The surface covered by the binder lay on a bacterial nucleotidyltransferase, where neighbouring helices presented a mixture of nonpolar, amide and charged side chains. The binder was an 86-residue minibinder that met this surface mainly through its second and third helices and the loop between them. All structures and statements about binding below came from computation, and none from experiment.

Target sequence, possibly a single domain of the protein: MKLDLTSLEKALKSYENALGFAKERLNNPVSSVESNVVKAGVIQNFEFTYELCWKFMKRWLEFNLMPGLLDGVSRKELFRHALEHKLILDFNTWVKYHELRNTTSHTYNYEIAEEIYEMADEFFLDAKHLYQMIEAKNE

Starting binder sequence: MSSSGRRPSSEEARAFLRRFAAYLRDGRLDEAVEAFLDFNAEYGPFSSPLSVAANPAAAQLWRRYKRTGTLDEELLERFLEELSRD

At each step, a script made one or more swaps in the template, meaning the best design up to that point, and the variant was compared with it.

The first step, E34S/L50H, changed binder Glu34, which lay against target Lys10 in a salt bridge, and binder Leu50, which had a backbone hydrogen bond to target Gln44. With these swaps, the binder was predicted to bind the target less readily. No reliable complex emerged, and the starting design remained the template. Serine lacks the charge and reach to pair with lysine as glutamate does, but its effect could not be separated from that of the histidine.

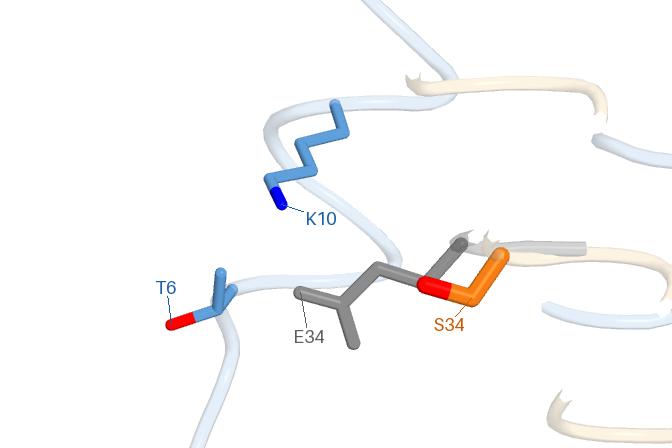
E34S beside target Thr6 and Lys10, with the old side chain gray, the new one orange and target residues blue, as in the other close-ups. Only one of the repeated predictions is pictured each time, with dashes for its possible hydrogen bonds; the text follows the consensus of the predictions, so the two can differ.

D38E/A53L altered binder Asp38, another salt-bridge partner of target Lys10, and binder Ala53, which rested on target Val37. The predicted effect on binding was a reduction. The variant could not be placed with confidence and was dropped. Both swaps lengthened a side chain already in contact, so crowding was plausible, though neither was tested alone.

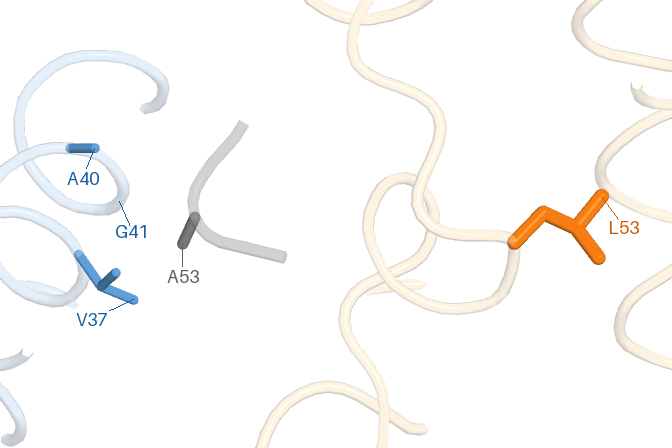
A53L near target Val37, Ala40 and Gly41, with the variant overlaid on the template's pose.

R67Y replaced a binder arginine in the third helix that only grazed target Ser105 and His106. The models suggested that the swap impaired binding, and it was not kept. The pose became uncertain, which such marginal contacts did not explain. A large, rigid ring may have been hard to accommodate there.

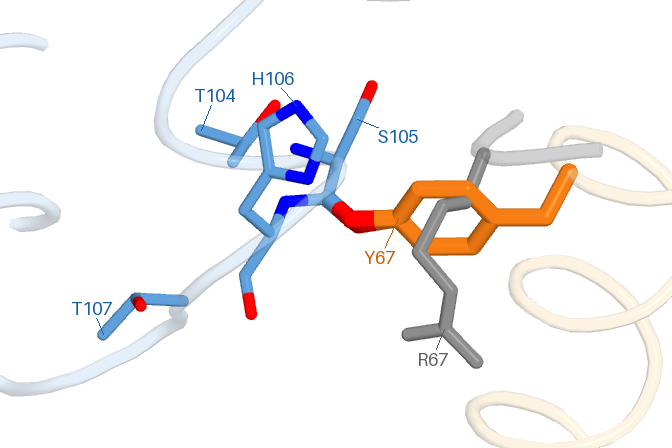
R67Y beside target Thr104, Ser105, His106 and Thr107.

W62M changed binder Trp62, which hydrogen-bonded to target Glu47 and leaned on target Phe48. The expectation from the calculation was that it weakened binding. No dependable pose was found, and tryptophan stayed. Methionine offers neither a ring NH nor a broad, flat face, and either loss could have mattered.

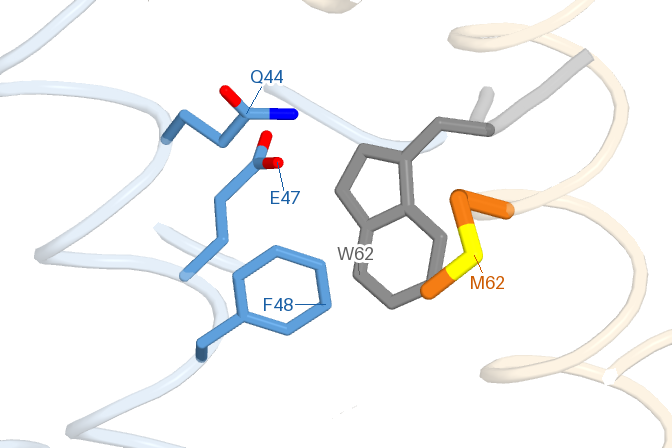
W62M with target Gln44, Glu47 and Phe48.

K66L replaced binder Lys66, which formed a salt bridge with target Glu47, hydrogen-bonded to Thr104 and lay along Arg101 and Ser105. Carrying K66L, the design was predicted to be a stronger binder, and it became the template. Leu66 packed against target Glu51 and Arg101, while binder Val33 gained contact with target Leu52 and binder Arg63 with target Tyr108. Leucine may have suited the hydrocarbon stems of the charged residues, while avoiding a positive charge beside Arg101. Giving up polar bonds need not be costly, since they compete with water.

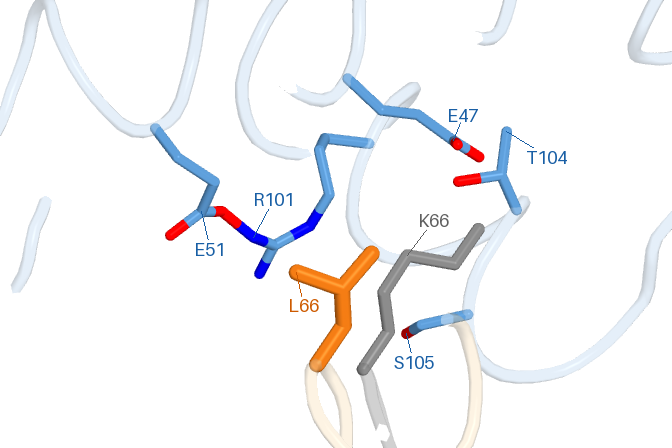
K66L among target Glu47, Glu51, Arg101, Thr104 and Ser105.

P56N changed a proline in the binder's third helix that had no consistent contact with the target. In this variant, predicted recognition of the target was far better, and the swap joined K66L in the template. Asn56 hydrogen-bonded to target Gln44, binder Ala59 settled against the same glutamine, and binder Phe36 reached target Asn45. Meanwhile, binder Glu34 stopped packing on target Lys10, and the hydrogen bonds from binder Leu50 to target Gln44 and binder Trp62 to target Glu47 disappeared. The new amide pairing probably helped, and removing proline's backbone constraint may have let the helix seat differently.

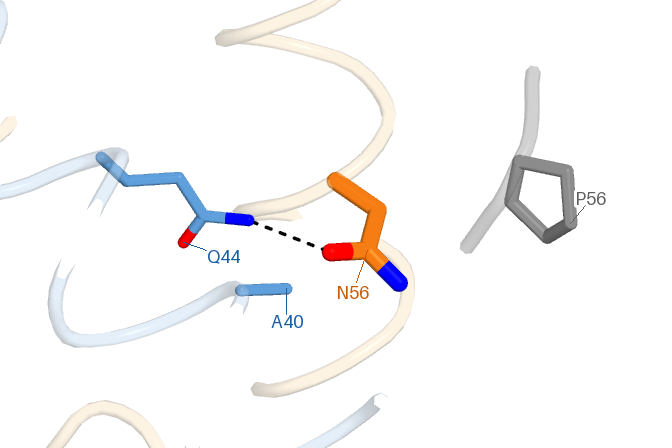
P56N near target Ala40 and Gln44, with the earlier binder overlaid on the new pose.

S3A changed binder Ser3, in the N-terminal loop and without a regular partner on the target. With alanine there, the binder was expected to bind much as before, and the swap was not adopted. Ala3 likewise made no lasting contact, consistent with a position outside the interface.

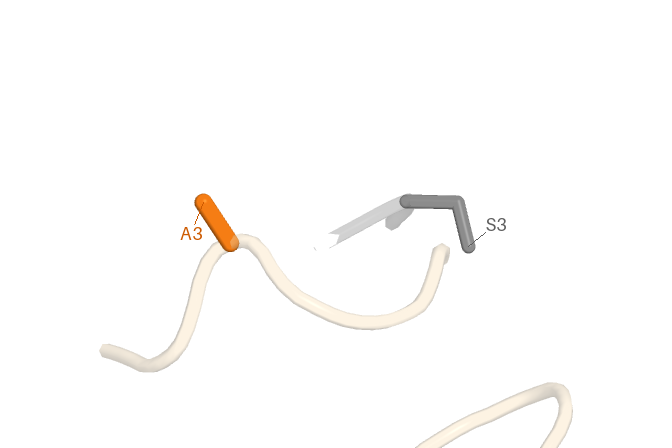
S3A, with the earlier binder overlaid on the new pose and no target residue near enough to be drawn.

D30N replaced binder Asp30, which by then formed salt bridges with target Lys55 and Arg59. Judged against the template, its computed effect on binding was roughly neutral, so aspartate stayed. Asn30 hydrogen-bonded to Lys55, and binder Met1 picked up a contact with target Val38. An uncharged polar group apparently sufficed, perhaps because water weakened the original salt bridges.

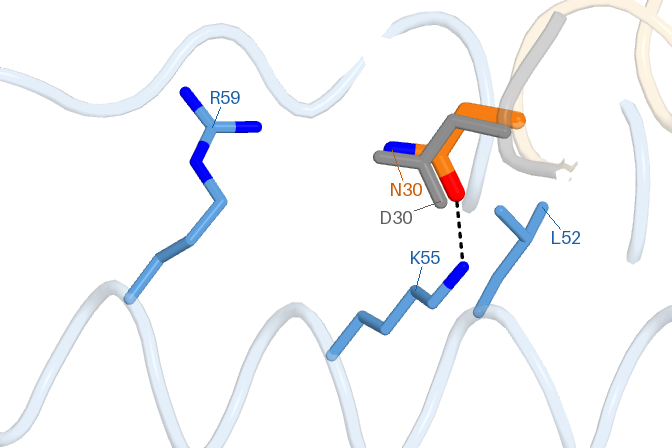
D30N with target Leu52, Lys55 and Arg59.

R63Q changed binder Arg63, which in this template formed a salt bridge with target Glu47 and lay against Thr104, Ser105 and Tyr108. The swap was predicted to impair binding severely and was discarded. The binder no longer had a well-defined position on the target. Glutamine is shorter and uncharged, so it probably could not both satisfy Glu47 and span the neighbouring residues.

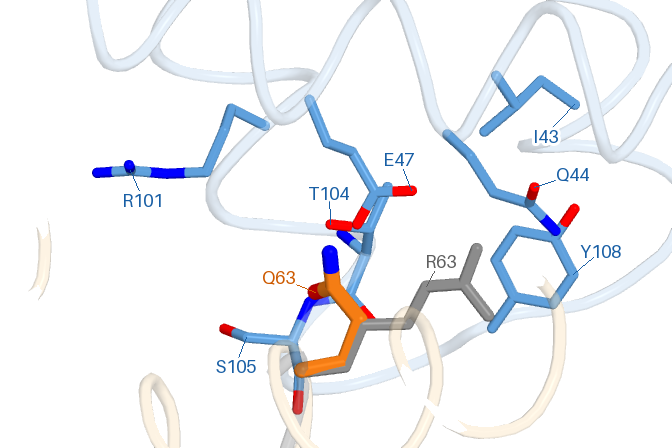
R63Q near target Glu47, Thr104, Ser105 and Tyr108, with the variant overlaid on the template's pose.

F36L replaced binder Phe36, whose ring in the second helix rested on target Asn45 and Phe48. By the computed estimate, it weakened binding greatly, and the template stood. Leu36 retained only Phe48. Binder Phe20 also lost target Phe48, binder Phe46 lost target Val38, and the hydrogen bond from binder Asn56 to target Gln44 vanished. The smaller side chain seemingly left the site underfilled and unsettled the surrounding contacts.

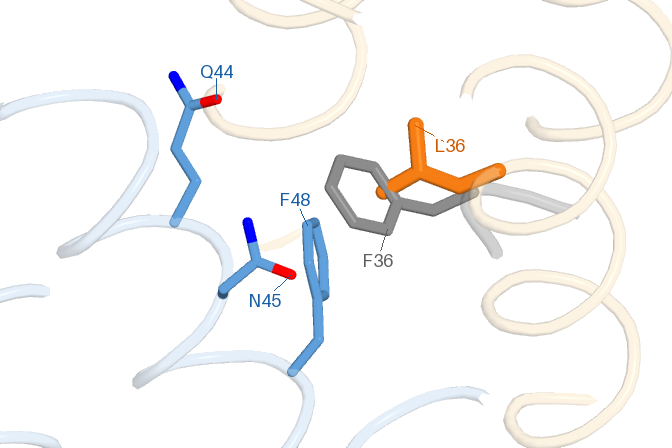
F36L with target Gln44, Asn45 and Phe48.

R67H returned to binder Arg67, which now touched target Ser105 and His106 and hydrogen-bonded to the Ser105 backbone. Carrying histidine, the design was predicted to bind about as well as the template, which was retained. His67 packed on the same residues and hydrogen-bonded to His106 instead. This exchange suggested that arginine was dispensable here. Histidine's ring is smaller than tyrosine's, although the tyrosine had been tried on an earlier template.

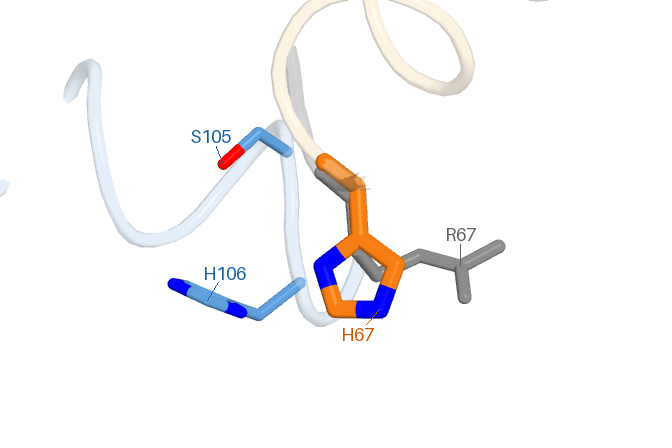
R67H beside target Ser105 and His106.

F20Y added a hydroxyl to binder Phe20, which reached from the first helix to target Phe48. Modelled recognition of the target was far poorer, and the variant was set aside. Tyr20 only brushed Phe48. Binder Phe36 gained target Gln44, but binder Val33, Val52 and Asn56 lost their respective contacts with target Leu52, Val37 and Gln44. The hydroxyl may have lacked room or a partner in these nonpolar surroundings, shifting the binder's packing.

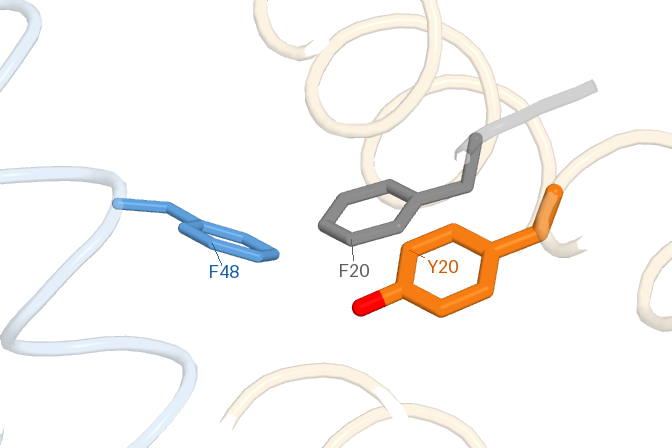
F20Y next to target Phe48.

V33I/R67E changed binder Val33, seated against target Phe48 and Leu52, together with binder Arg67, still at target Ser105 and His106. With both swaps, the binder was expected to bind essentially as before, and neither was carried forward. Ile33 kept valine's contacts and added target Glu51, while Glu67 made only glancing contact with Ser105 and His106. Both may have been tolerated, or a gain from one may have offset a loss from the other.

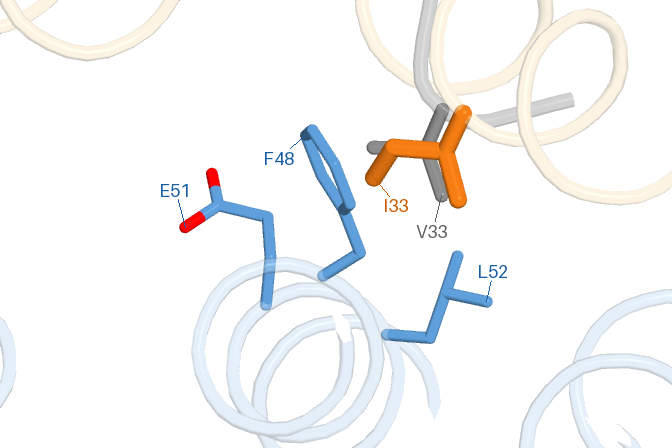
V33I with target Phe48, Glu51 and Leu52.

V33Y put an aromatic ring in place of the same binder valine against target Phe48 and Leu52. The predicted effect was a large reduction in binding, so valine remained. The calculation did not settle on a credible complex. Taken with the isoleucine variant, this suggested a space that could take an extra carbon but not a bulky ring with a polar tip.

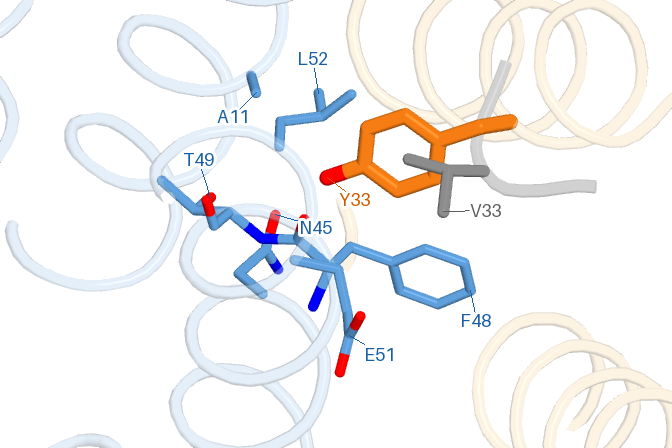
V33Y among target Ala11, Asn45, Phe48, Thr49, Glu51 and Leu52.

L29M replaced binder Leu29, which in the template only skimmed target Glu51 and Lys55. According to the models, it probably made little difference to binding, and it was not retained. Met29 skimmed the same residues, suggesting that neither hydrophobic side chain contributed much at this charged margin.

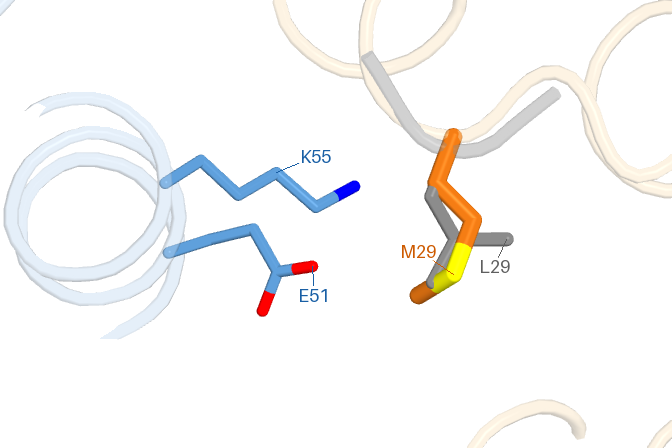
L29M near target Glu51 and Lys55.

R63M again changed binder Arg63, the partner of target Glu47 that also contacted Thr104, Ser105 and Tyr108. The prediction was that it weakened binding sharply, and arginine was kept. As with glutamine, no trustworthy pose resulted. Since neither a polar nor a hydrophobic neutral side chain could substitute, the site probably depended on arginine's charge, its reach or both.

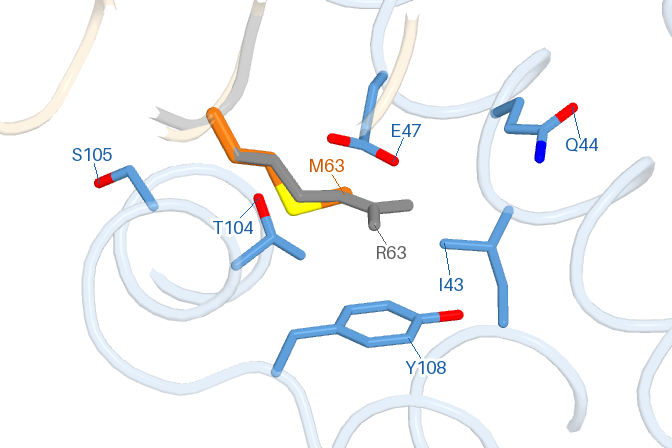
R63M near target Glu47, Thr104, Ser105 and Tyr108, with the variant overlaid on the template's pose.

F36W/P45Q changed binder Phe36, against target Asn45 and Phe48, and binder Pro45, a loop residue with no persistent target contact. Carrying both, the design was predicted to be a stronger binder, and it became the template. Trp36 kept the phenylalanine's contacts and extended to target Gln44. Binder Gln45 lay against target Gly41, hydrogen-bonding to its backbone and to target Gln44 and Asn45. A broader ring would fit the poor result with leucine, and glutamine supplied polar groups that proline lacked, but neither swap could be credited alone.

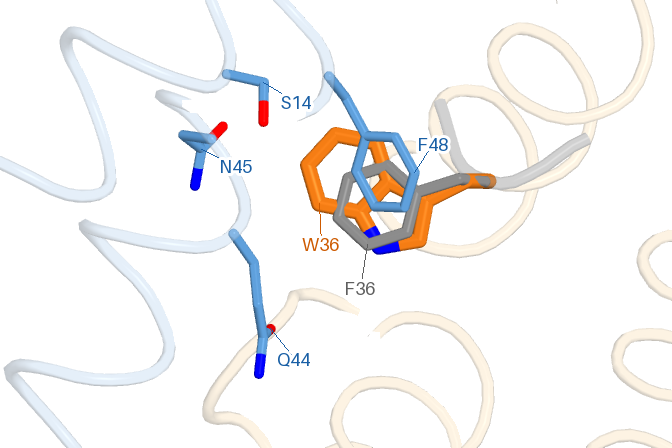
F36W with target Ser14, Gln44, Asn45 and Phe48.

The best design overall was therefore F36W/P45Q/P56N/K66L. It had a confidently modelled interface and was predicted to bind far better than the starting design.

Final binder sequence: MSSSGRRPSSEEARAFLRRFAAYLRDGRLDEAVEAWLDFNAEYGQFSSPLSVAANNAAAQLWRRYLRTGTLDEELLERFLEELSRD

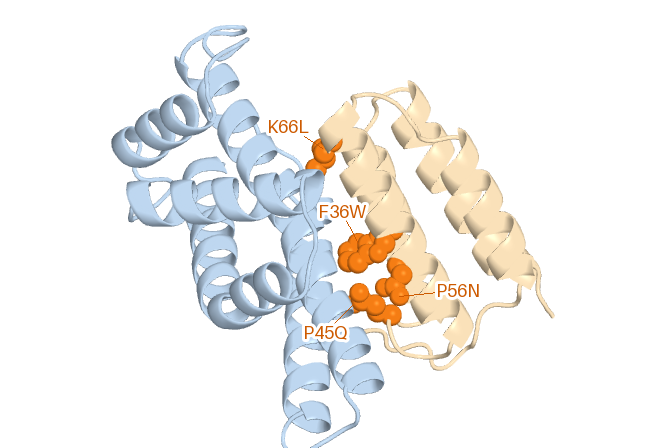
The whole final complex, with the target pale blue, the binder pale orange and side chains differing from the start shown as orange spheres.

For this target, the predictions favored a closely fitted hydrophobic cluster around target Phe48: phenylalanine at binder position 20, a compact branched side chain at 33, a large aromatic ring at 36 and tryptophan at 62. Beside it, target Gln44 and Asn45 suited amide partners, namely asparagine at binder position 56 and, with less certainty, glutamine at 45. The predictions also favored arginine at binder position 63, facing target Glu47, and leucine over lysine at 66, against target Arg101. Binder Leu37 and Phe46 provided further packing, on target Lys10 and Ala11 and on target Ala18 and Phe21 respectively, but were never varied.

Binder positions 3, 29 and 30 accepted the conservative swaps tried, and 67 accepted histidine. The changes to avoid, on these predictions, were tyrosine at 20, 33 or 67, leucine at 36, methionine at 62 and a neutral residue in place of Arg63. The paired swaps E34S/L50H and D38E/A53L, each altering a partner of target Lys10, were also disfavored.